# A nanobody against the helical face of a Pseudoalteromonas HD domain protein

A glutamate stood out at this site on an HD domain-containing protein from Pseudoalteromonas. It lay on a helix beside a hydrophobic patch, and the starting nanobody surrounded it with hydrogen-bond donors and charges of both signs. All structures were predictions, and effects on binding were estimated from those models, not measured.

Target sequence: MTITHQQTITQICYLFEQFGYQHYDEICTQYSHAAQCAGLALQQKLSADTVVAAFLHDIGHLIAQQQNLTMTKQGYVNHCELGAIFLKENNFNDAVVSMVSQHVQAKRYLVAKNAGYEQTLSPASTLTLQQQGGPLSLQQANQFSAQPFFEEILQLRELDDCAKDPNMHIEPLSFWLDYLDNYLIS

Starting nanobody, numbered sequentially along the chain: QVQLVESGGGLVQAGGTLKLSCAASGSISYIFMEAWYRQAPGKQRELVASIIIEGPTKYADSVKGRFTISKDNAENTLYLRMNSLKPEDTAVYYCKAYIIGEDGVGEYWGQGTQVTVSS

In silico complex, binder last:
């Protein structure tokens, strides 16, 4: 266990060091967004699962950048799916995997179910909504709300929506790698 | 359609070395993650080693320091170099790849290659 989780930390460090400091849309880097999301979860005293999921929720973007993958008409690369596979293959628990895999679907759910939610989205989140399938249908929303970890998934989405402040204090990568190290030992 | 084919297994004495290969063929777009698994008789399939593209490698504790995973991207071939083999390494070894395609990410498995380590 201990040696294996250190290798997982090394893989995460590699992805963030190589690809995490590029901007993706709104004056925030991928790292800044991840650190803000995890920082908010920690500040709100949410579960360690939620803090970890918040930090890692967009790791699929970093994986896609390693391959220079982009969305195409026929070959959309879903960062939630890539991130979820990475985490599952590294033995993260079902709650963390579910929160990461579903956080874009949560946006689609909230647009469909909460009047006014779409108006609160950042410009980047609004632009990508259609590429990601638009609002969920009634049938899709019913299925989404019945899944395990539904409330945790929505909580992560709320953190994600708030983690776009260029002036927010963030911890360095070493802080979050240490957090992950302690989380994976326990 | 994608096929993964393992080779290089066989019978070897304890302390010996083998090199396994896994050749990927077919409509290969992007291979995102690759791994070797093994399954001994009566046991569950377990991860042996994995690699995420050109990133750091990961090994099971029981094989670290003895086994080395590597990739030849030009040949779409995954390798597992196994040194200091022990009888408990006896298993069917499978390669696995996650390959990004039109309908998302596909999970692919080889048919396996037998490794038998005698005392």
């Amino acid at each position: 266990m201990t040696i294996t989780h250190q290798q997982t930390i090394t893989q995460i460090c590699y992805l963030f060091e190589q690809f995490g400091y590029q901007h993706y849309d709104e004056i925030c880097t991928q790292y800044s967004h991840a650190a803000q999301c995890a920082g908010l979860a920690l500040q709100q005293k949410l579960s360690a699962d939620t803090v970890v999921a918040a930090f890692l929720h967009d790791i699929g973007h970093l994986i896609a950048q390693q391959q220079n993958l982009t969305m195409t008409k026929q070959g959309y690369v879903n960062h939630c799916e890539l991130g979820a596979i990475f985490l599952k293959e590294n033995n993260f628990n079902d709650a963390v995997v579910s929160m990461v895999s579903q956080h874009v679907q949560a946006k689609r759910y909230l647009v469909a179910k909460n009047a006014g939610y779409e108006q609160t989205l950042s410009p980047a989140s609004t632009l990508t909504l259609q590429q990601q399938g638009g609002p969920l249908s009634l049938q899709q929303a019913n299925q989404f709300s019945a899944q395990p970890f539904f409330e945790e998934i929505l909580q992560l989405r709320e953190l994600d929506d708030c983690a776009k402040d260029p002036n927010m204090h963030i911890e360095p990568l070493s802080f979050w790698l240490d957090y992950l190290d302690n989380y994976l030992i326990s | 359609q994608v096929q993964l084919v393992e080779s290089g297994g066989g019978l070897v004495q304890a302390g010996g070395t083998l090199k396994l290969s896994c050749a990927a063929s077919g409509s290969i777009s992007y291979i995102f993650m690759e791994a070797w698994y093994r399954q001994a008789p009566g046991k569950q399939r377990e991860l042996v080693a994995s690699i995420i593209i050109e990133g750091p490698t990961k090994y099971a504790d029981s094989v670290k320091g003895r086994f080395t995973i590597s990739k030849d991207n030009a040949e779409n071939t995954l390798y597992l170099r196994m040194n200091s083999l022990k009888p408990e390494d006896t298993a069917v070894y499978y390669c696995k790849a996650y390959i990004i395609g039109e309908d998302g990410v596909g999970e692919y498995w080889g048919q396996g290659t037998q490794v038998t380590v005698s005392s």

That glutamate, target Glu89, formed a salt bridge with binder Lys96 and hydrogen bonds with binder Tyr37 and Tyr98, while binder Glu107 lay close by. The target's hydrophobic patch comprised Ile63, Leu82, Ile85 and Phe86. Each step made one edit to the current lead, the best binder up to that point.

## The hydrophobic patch and its borders

Step 1 changed Phe32 to Tyr in CDR1, and the variant's predicted affinity decreased. Both rings lay against target Ile63, Leu82 and Ile85, and the new hydroxyl hydrogen-bonded to the target backbone at Leu82 and Phe86. Burying a polar group in such oily surroundings may have cost more than those bonds returned.

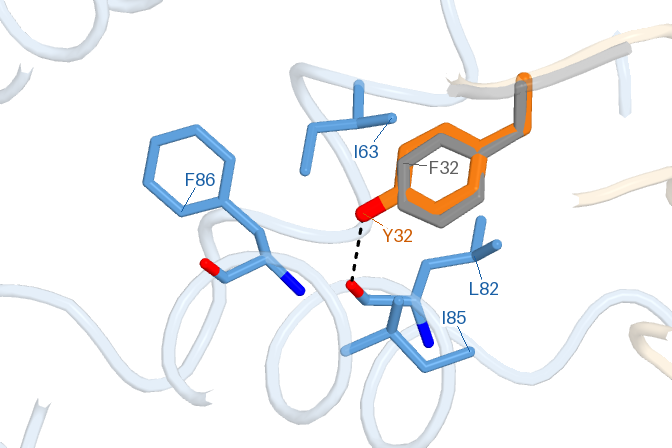
Phe32 to Tyr, with the old side chain in gray, the new one in orange, and target Ile63, Leu82, Ile85 and Phe86 in blue. Here and below, any dashes link polar atoms that lie close in one sampled model; only those that persist from model to model count as bonds in the text.

Following Val105 to Thr in CDR3 at step 2, modelled binding was greatly reduced. Valine had rested against target Glu81 and Ile85. Threonine, similar in shape but polar, hydrogen-bonded to Glu81 and gave up that packing, apparently a poor exchange in this design.

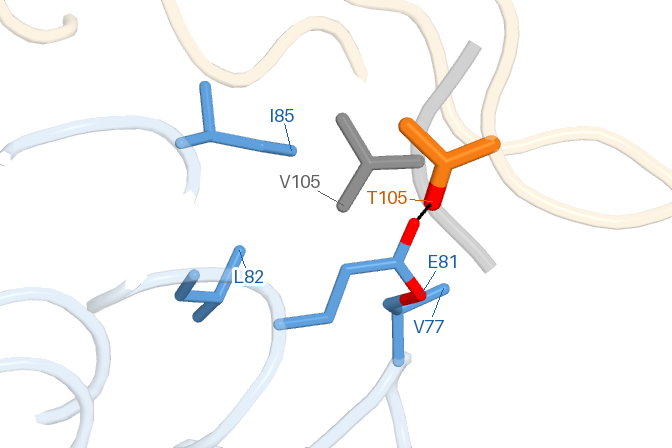
Val105 to Thr, beside target Val77, Glu81, Leu82 and Ile85.

Step 3 examined Ser50 to Leu in CDR2, and the computed result was near parity with the current lead. Serine only grazed target Gln11, and leucine did little more, brushing Gln11 and Asn90. The extra bulk seemed to find little to hold, and the edit was not kept.

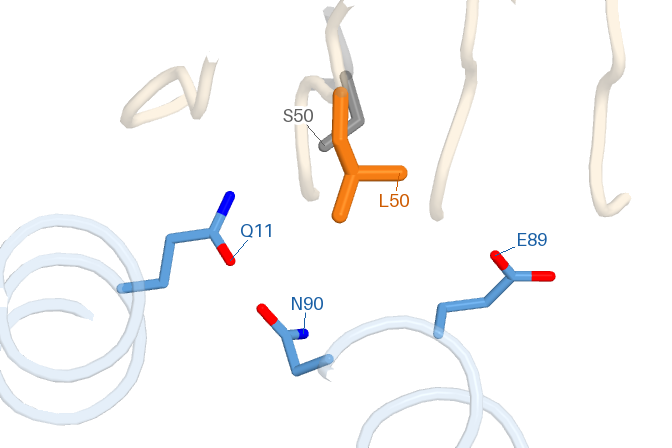
Ser50 to Leu, near target Gln11, Glu89 and Asn90.

When the binder took on Val105 to Tyr at step 4, its engagement was predicted to be severely impaired. The complex could no longer be modelled reliably, so no new contacts could be read. The ring may have been too large for valine's place against target Glu81 and Ile85.

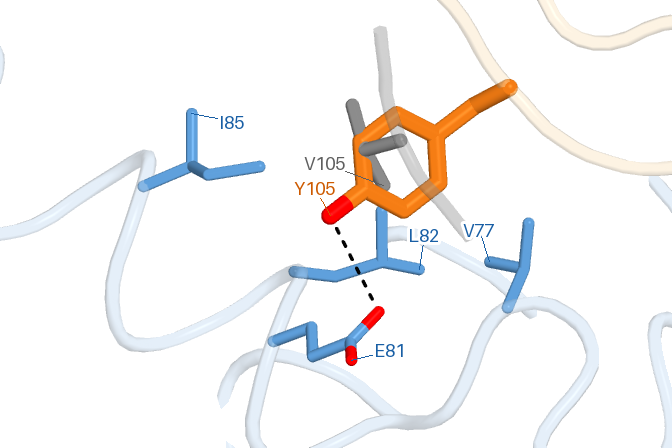
Val105 to Tyr, with target Val77, Glu81, Leu82 and Ile85.

At step 5, the Val105 to Ala variant's predicted affinity decreased sharply. Alanine scarcely reached target Glu81 and Ile85. With polar, larger and smaller replacements all faring badly, the starting design appeared to depend on valine's fit here.

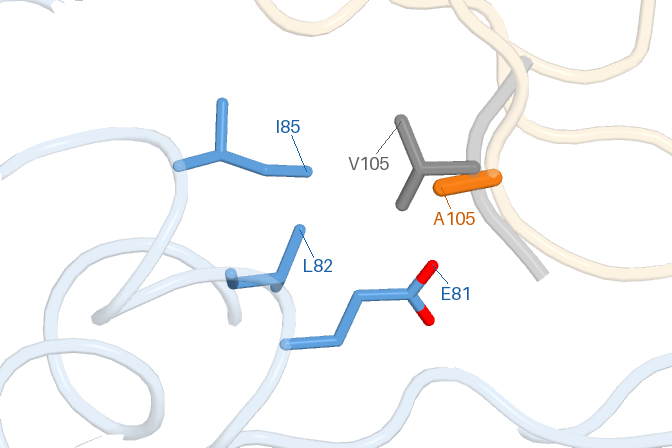
Val105 to Ala, with target Glu81, Leu82 and Ile85.

Following Phe32 to Leu at step 6, computed binding was much reduced, and the binder's placement became uncertain. Leucine kept the hydrophobic character but perhaps could not replace the broad ring against target Ile63, Leu82 and Ile85.

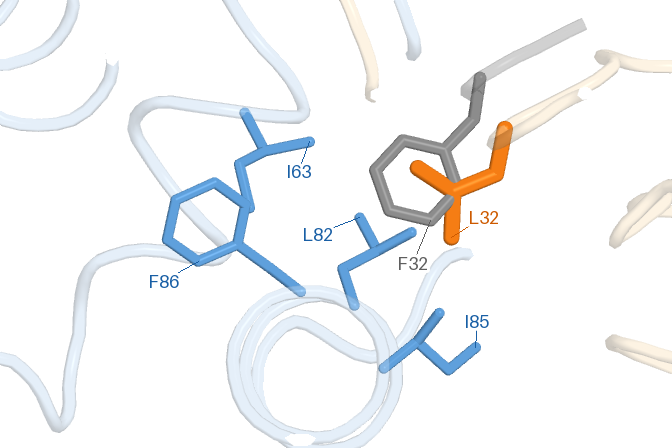
Phe32 to Leu, with target Ile63, Leu82, Ile85 and Phe86.

Step 7 examined Ile52 to Thr in CDR2, and the result was a large predicted loss relative to the current lead. Isoleucine had nestled among target Gln11, Ile63 and Phe86, whereas the variant gave no trustworthy model of the complex. A shorter, polar side chain probably suited this largely nonpolar spot poorly.

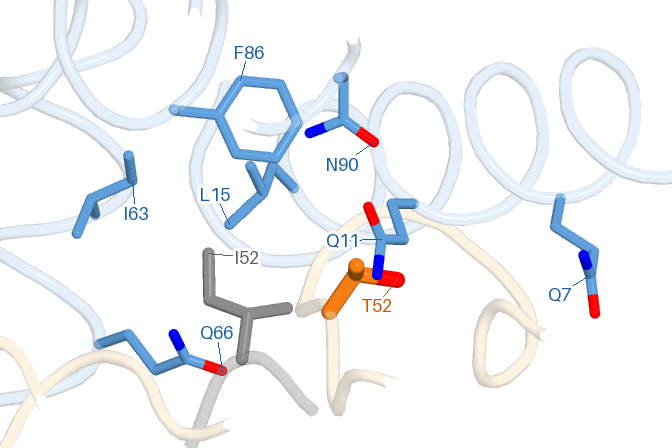
Ile52 to Thr, laid onto the earlier design's pose, with target residues including Gln11, Leu15, Ile63 and Phe86.

## The rim from target Gln66 to Leu69

When the binder took on Tyr30 to His in CDR1 at step 8, its modelled engagement was enhanced. Tyrosine had leaned on target Gln67 and Leu69, while histidine kept only Leu69. The smaller ring may have sat more easily beside this loop, though the contacts alone did not explain the gain. This variant replaced the starting design as the current lead.

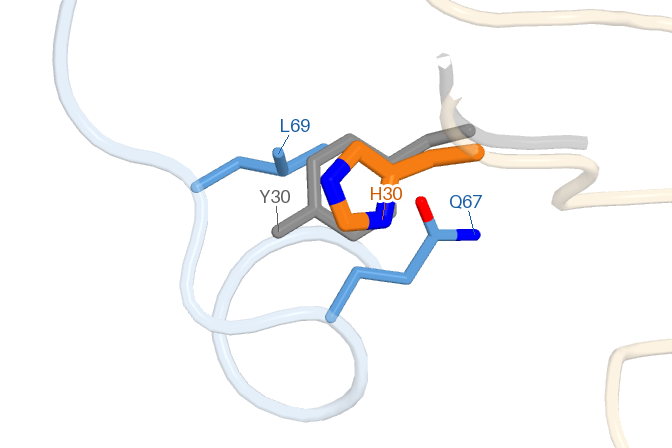
Tyr30 to His, beside target Gln67 and Leu69.

Step 9 changed Glu54 to Asp in CDR2, and predicted affinity decreased. Both acids merely skimmed target Tyr14 and Gln66, and binder Phe32 gained contact with target Phe86. Nothing in these contacts accounted for the loss.

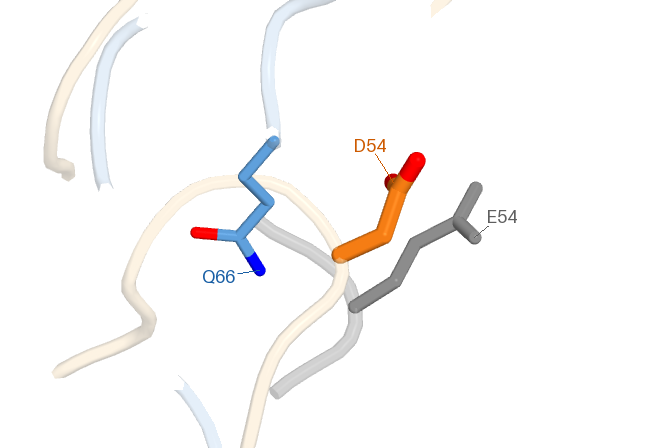
Glu54 to Asp, near target Gln66.

Following Ile100 to Trp in CDR3 at step 10, expected binding was strongly reduced. In the current lead, isoleucine touched target Leu69 and Leu82. Tryptophan spread across Ile63, Ala64, Gln67 and Leu82, and the backbone of binder Gly101 gained a hydrogen bond to target Asn78. However, neither it nor binder His30 now packed against target Leu69, suggesting that the bulky ring had disturbed the fit at the rim.

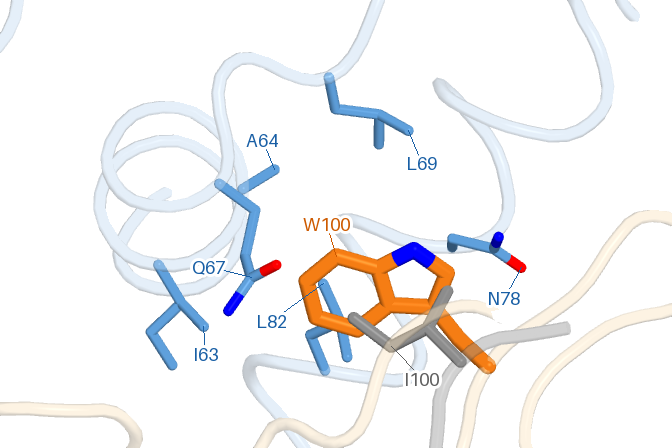
Ile100 to Trp, among target Ile63, Ala64, Gln67, Leu69, Asn78 and Leu82.

## The perimeter of the site

Step 11 examined Gly104 to His in CDR3, and the computed result was a large loss. Glycine had lain just within reach of target Glu81, and the variant could not be placed with confidence. The loop may have needed glycine's flexibility or lacked room for a side chain.

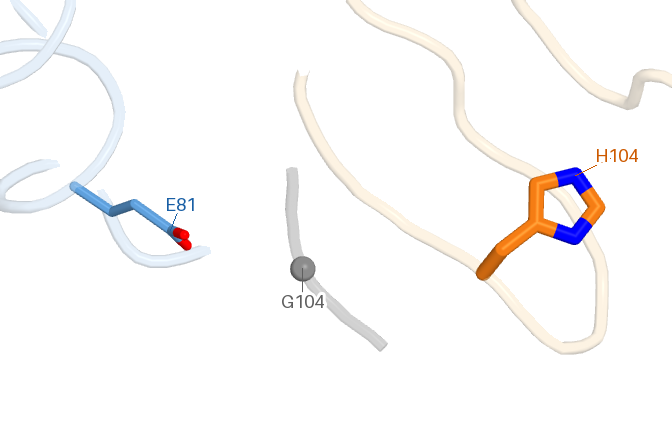
Gly104 to His, laid onto the earlier design's pose, near target Glu81.

When the binder took on Ile53 to Thr in CDR2 at step 12, its predicted engagement was impaired. The hydrogen bond from this residue's backbone to target Gln66 survived, so the contacts offered no clear cause.

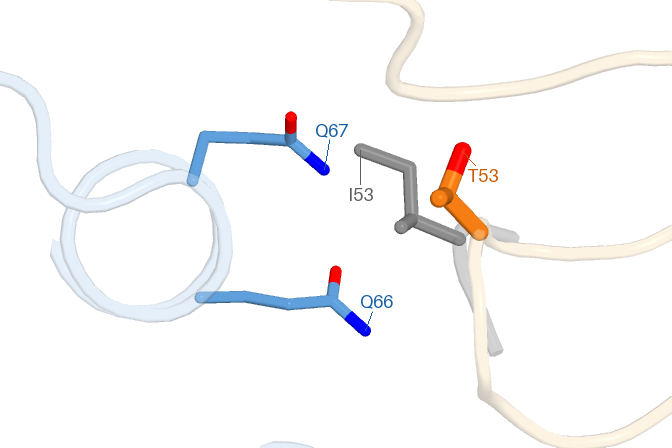
Ile53 to Thr, beside target Gln66 and Gln67.

At step 13, the Tyr59 to His variant's modelled affinity decreased. This CDR2 position bonded to target Gln7 through its backbone with either side chain, and binder Ile52 gained contact with target Leu15. Tyrosine may have supported the nanobody's own structure, a role that interface contacts would not reveal.

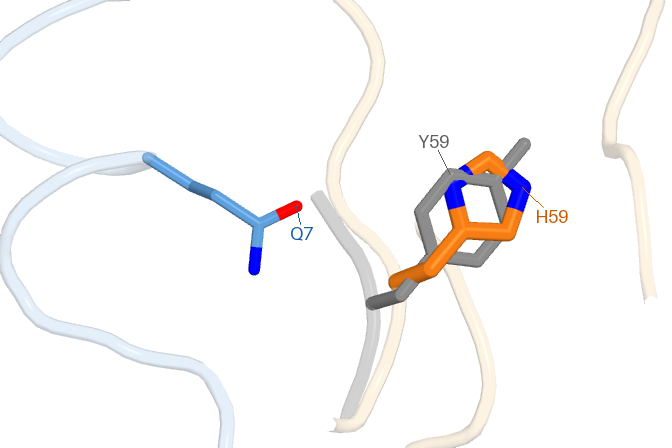
Tyr59 to His, near target Gln7.

Following His30 to Val at step 14, predicted binding was reduced. Valine touched target Gln67 and Met71 instead of Leu69. Leaving Leu69 may have hurt, but that contact could not be the whole explanation, since tyrosine had made it too.

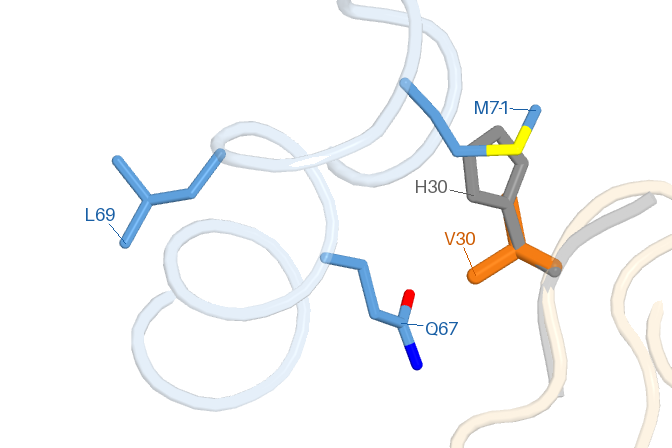
His30 to Val, with target Gln67, Leu69 and Met71.

Step 15 examined Ile53 to Phe, and the result was a computed loss relative to the current lead. The ring reached target Ile63, Leu82, Ile85 and Phe86, but the binder shifted and the backbone bond to target Gln66 disappeared. Binder Pro56 slipped off target Thr10 and Tyr14, and binder Lys58 stopped packing against target Gln7. Reaching the patch apparently came at the expense of the target's N-terminal helix.

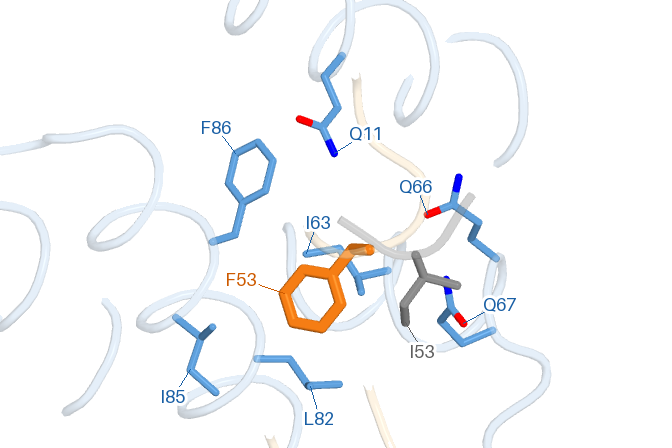
Ile53 to Phe, with the old binder laid onto the new pose and target residues including Ile63, Gln66, Leu82, Ile85 and Phe86.

## CDR3 along the helix from target Glu81 to Glu89

When the binder, now carrying His30, took on Val105 to Thr at step 16, its predicted engagement was enhanced. Threonine made no lasting contact with the target, but the interface rearranged. Binder Phe32 reached target Leu69. At target Glu89, the binder's framework Leu47 packed in and its Ser50 formed a hydrogen bond, while its Tyr98 let go and its Glu107 was no longer close.

Relief of the repulsion between those glutamates may have contributed, and the variant became the current lead. The same edit had fared very badly at step 2, in a binder differing only at position 30, so its effect depended on the background.

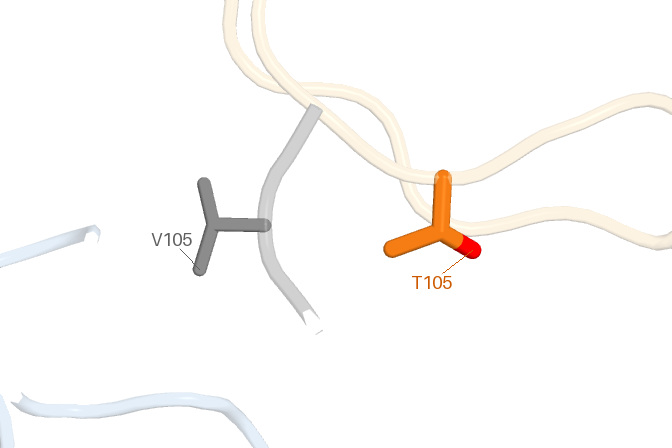
Val105 to Thr, with the old binder laid onto the new pose and no target residue close enough to be drawn.

Step 17 changed Gly106 to Phe in CDR3, and predicted affinity decreased steeply. Glycine had grazed target Glu81, and the ring found no stable partner. The previous rearrangement partly reversed: binder Tyr98 returned to target Glu89, binder Leu47 left it, and binder Phe32 traded target Leu69 for Ile85. Glycine may have allowed a loop shape that the newer arrangement needed. The edit was dropped.

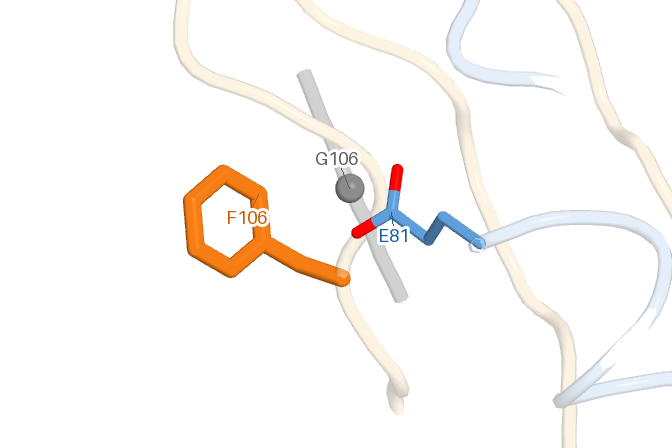
Gly106 to Phe, near target Glu81.

## The interface as a whole

The best design came from step 16 and carried Tyr30 to His and Val105 to Thr. Its predicted binding was far better than that of the starting nanobody, and its interface was modelled with confidence.

Final sequence: QVQLVESGGGLVQAGGTLKLSCAASGSISHIFMEAWYRQAPGKQRELVASIIIEGPTKYADSVKGRFTISKDNAENTLYLRMNSLKPEDTAVYYCKAYIIGEDGTGEYWGQGTQVTVSS

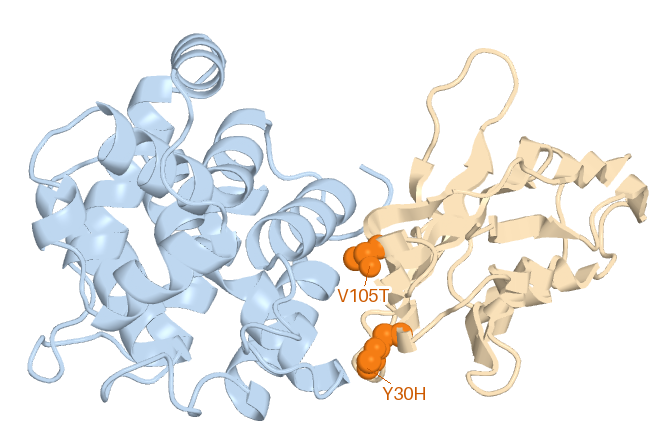
The final complex, with the target in pale blue, the binder in pale orange, and the edited side chains His30 and Thr105 as orange spheres.

The predictions favored a nonpolar cover for the target's hydrophobic patch, supplied by binder Phe32, Met33, Ile52 and the ring of Tyr98, whose hydroxyl now bonded to target Glu81. Among the residues tried, position 32 did best with a plain aromatic ring, and positions 52, 53 and 100 with isoleucine. Histidine was preferred at position 30, against target Leu69.

Target Glu89 was met by binder Lys96, Ser50 and Leu47, with no binder acid close by. The target's N-terminal helix was held by binder Pro56, Lys58 and the backbone of Tyr59. Most of these residues were never edited, so their roles were inferred from the models.

The predictions disfavored hydroxyls at binder positions 32, 52 and 53, aromatic bulk at 53, 100 and 105, and rings in place of Gly104 or Gly106. Even conservative edits at 54 and 59 carried a cost. Threonine at 105 was favored only alongside His30, and added contacts were by themselves a poor guide to predicted binding.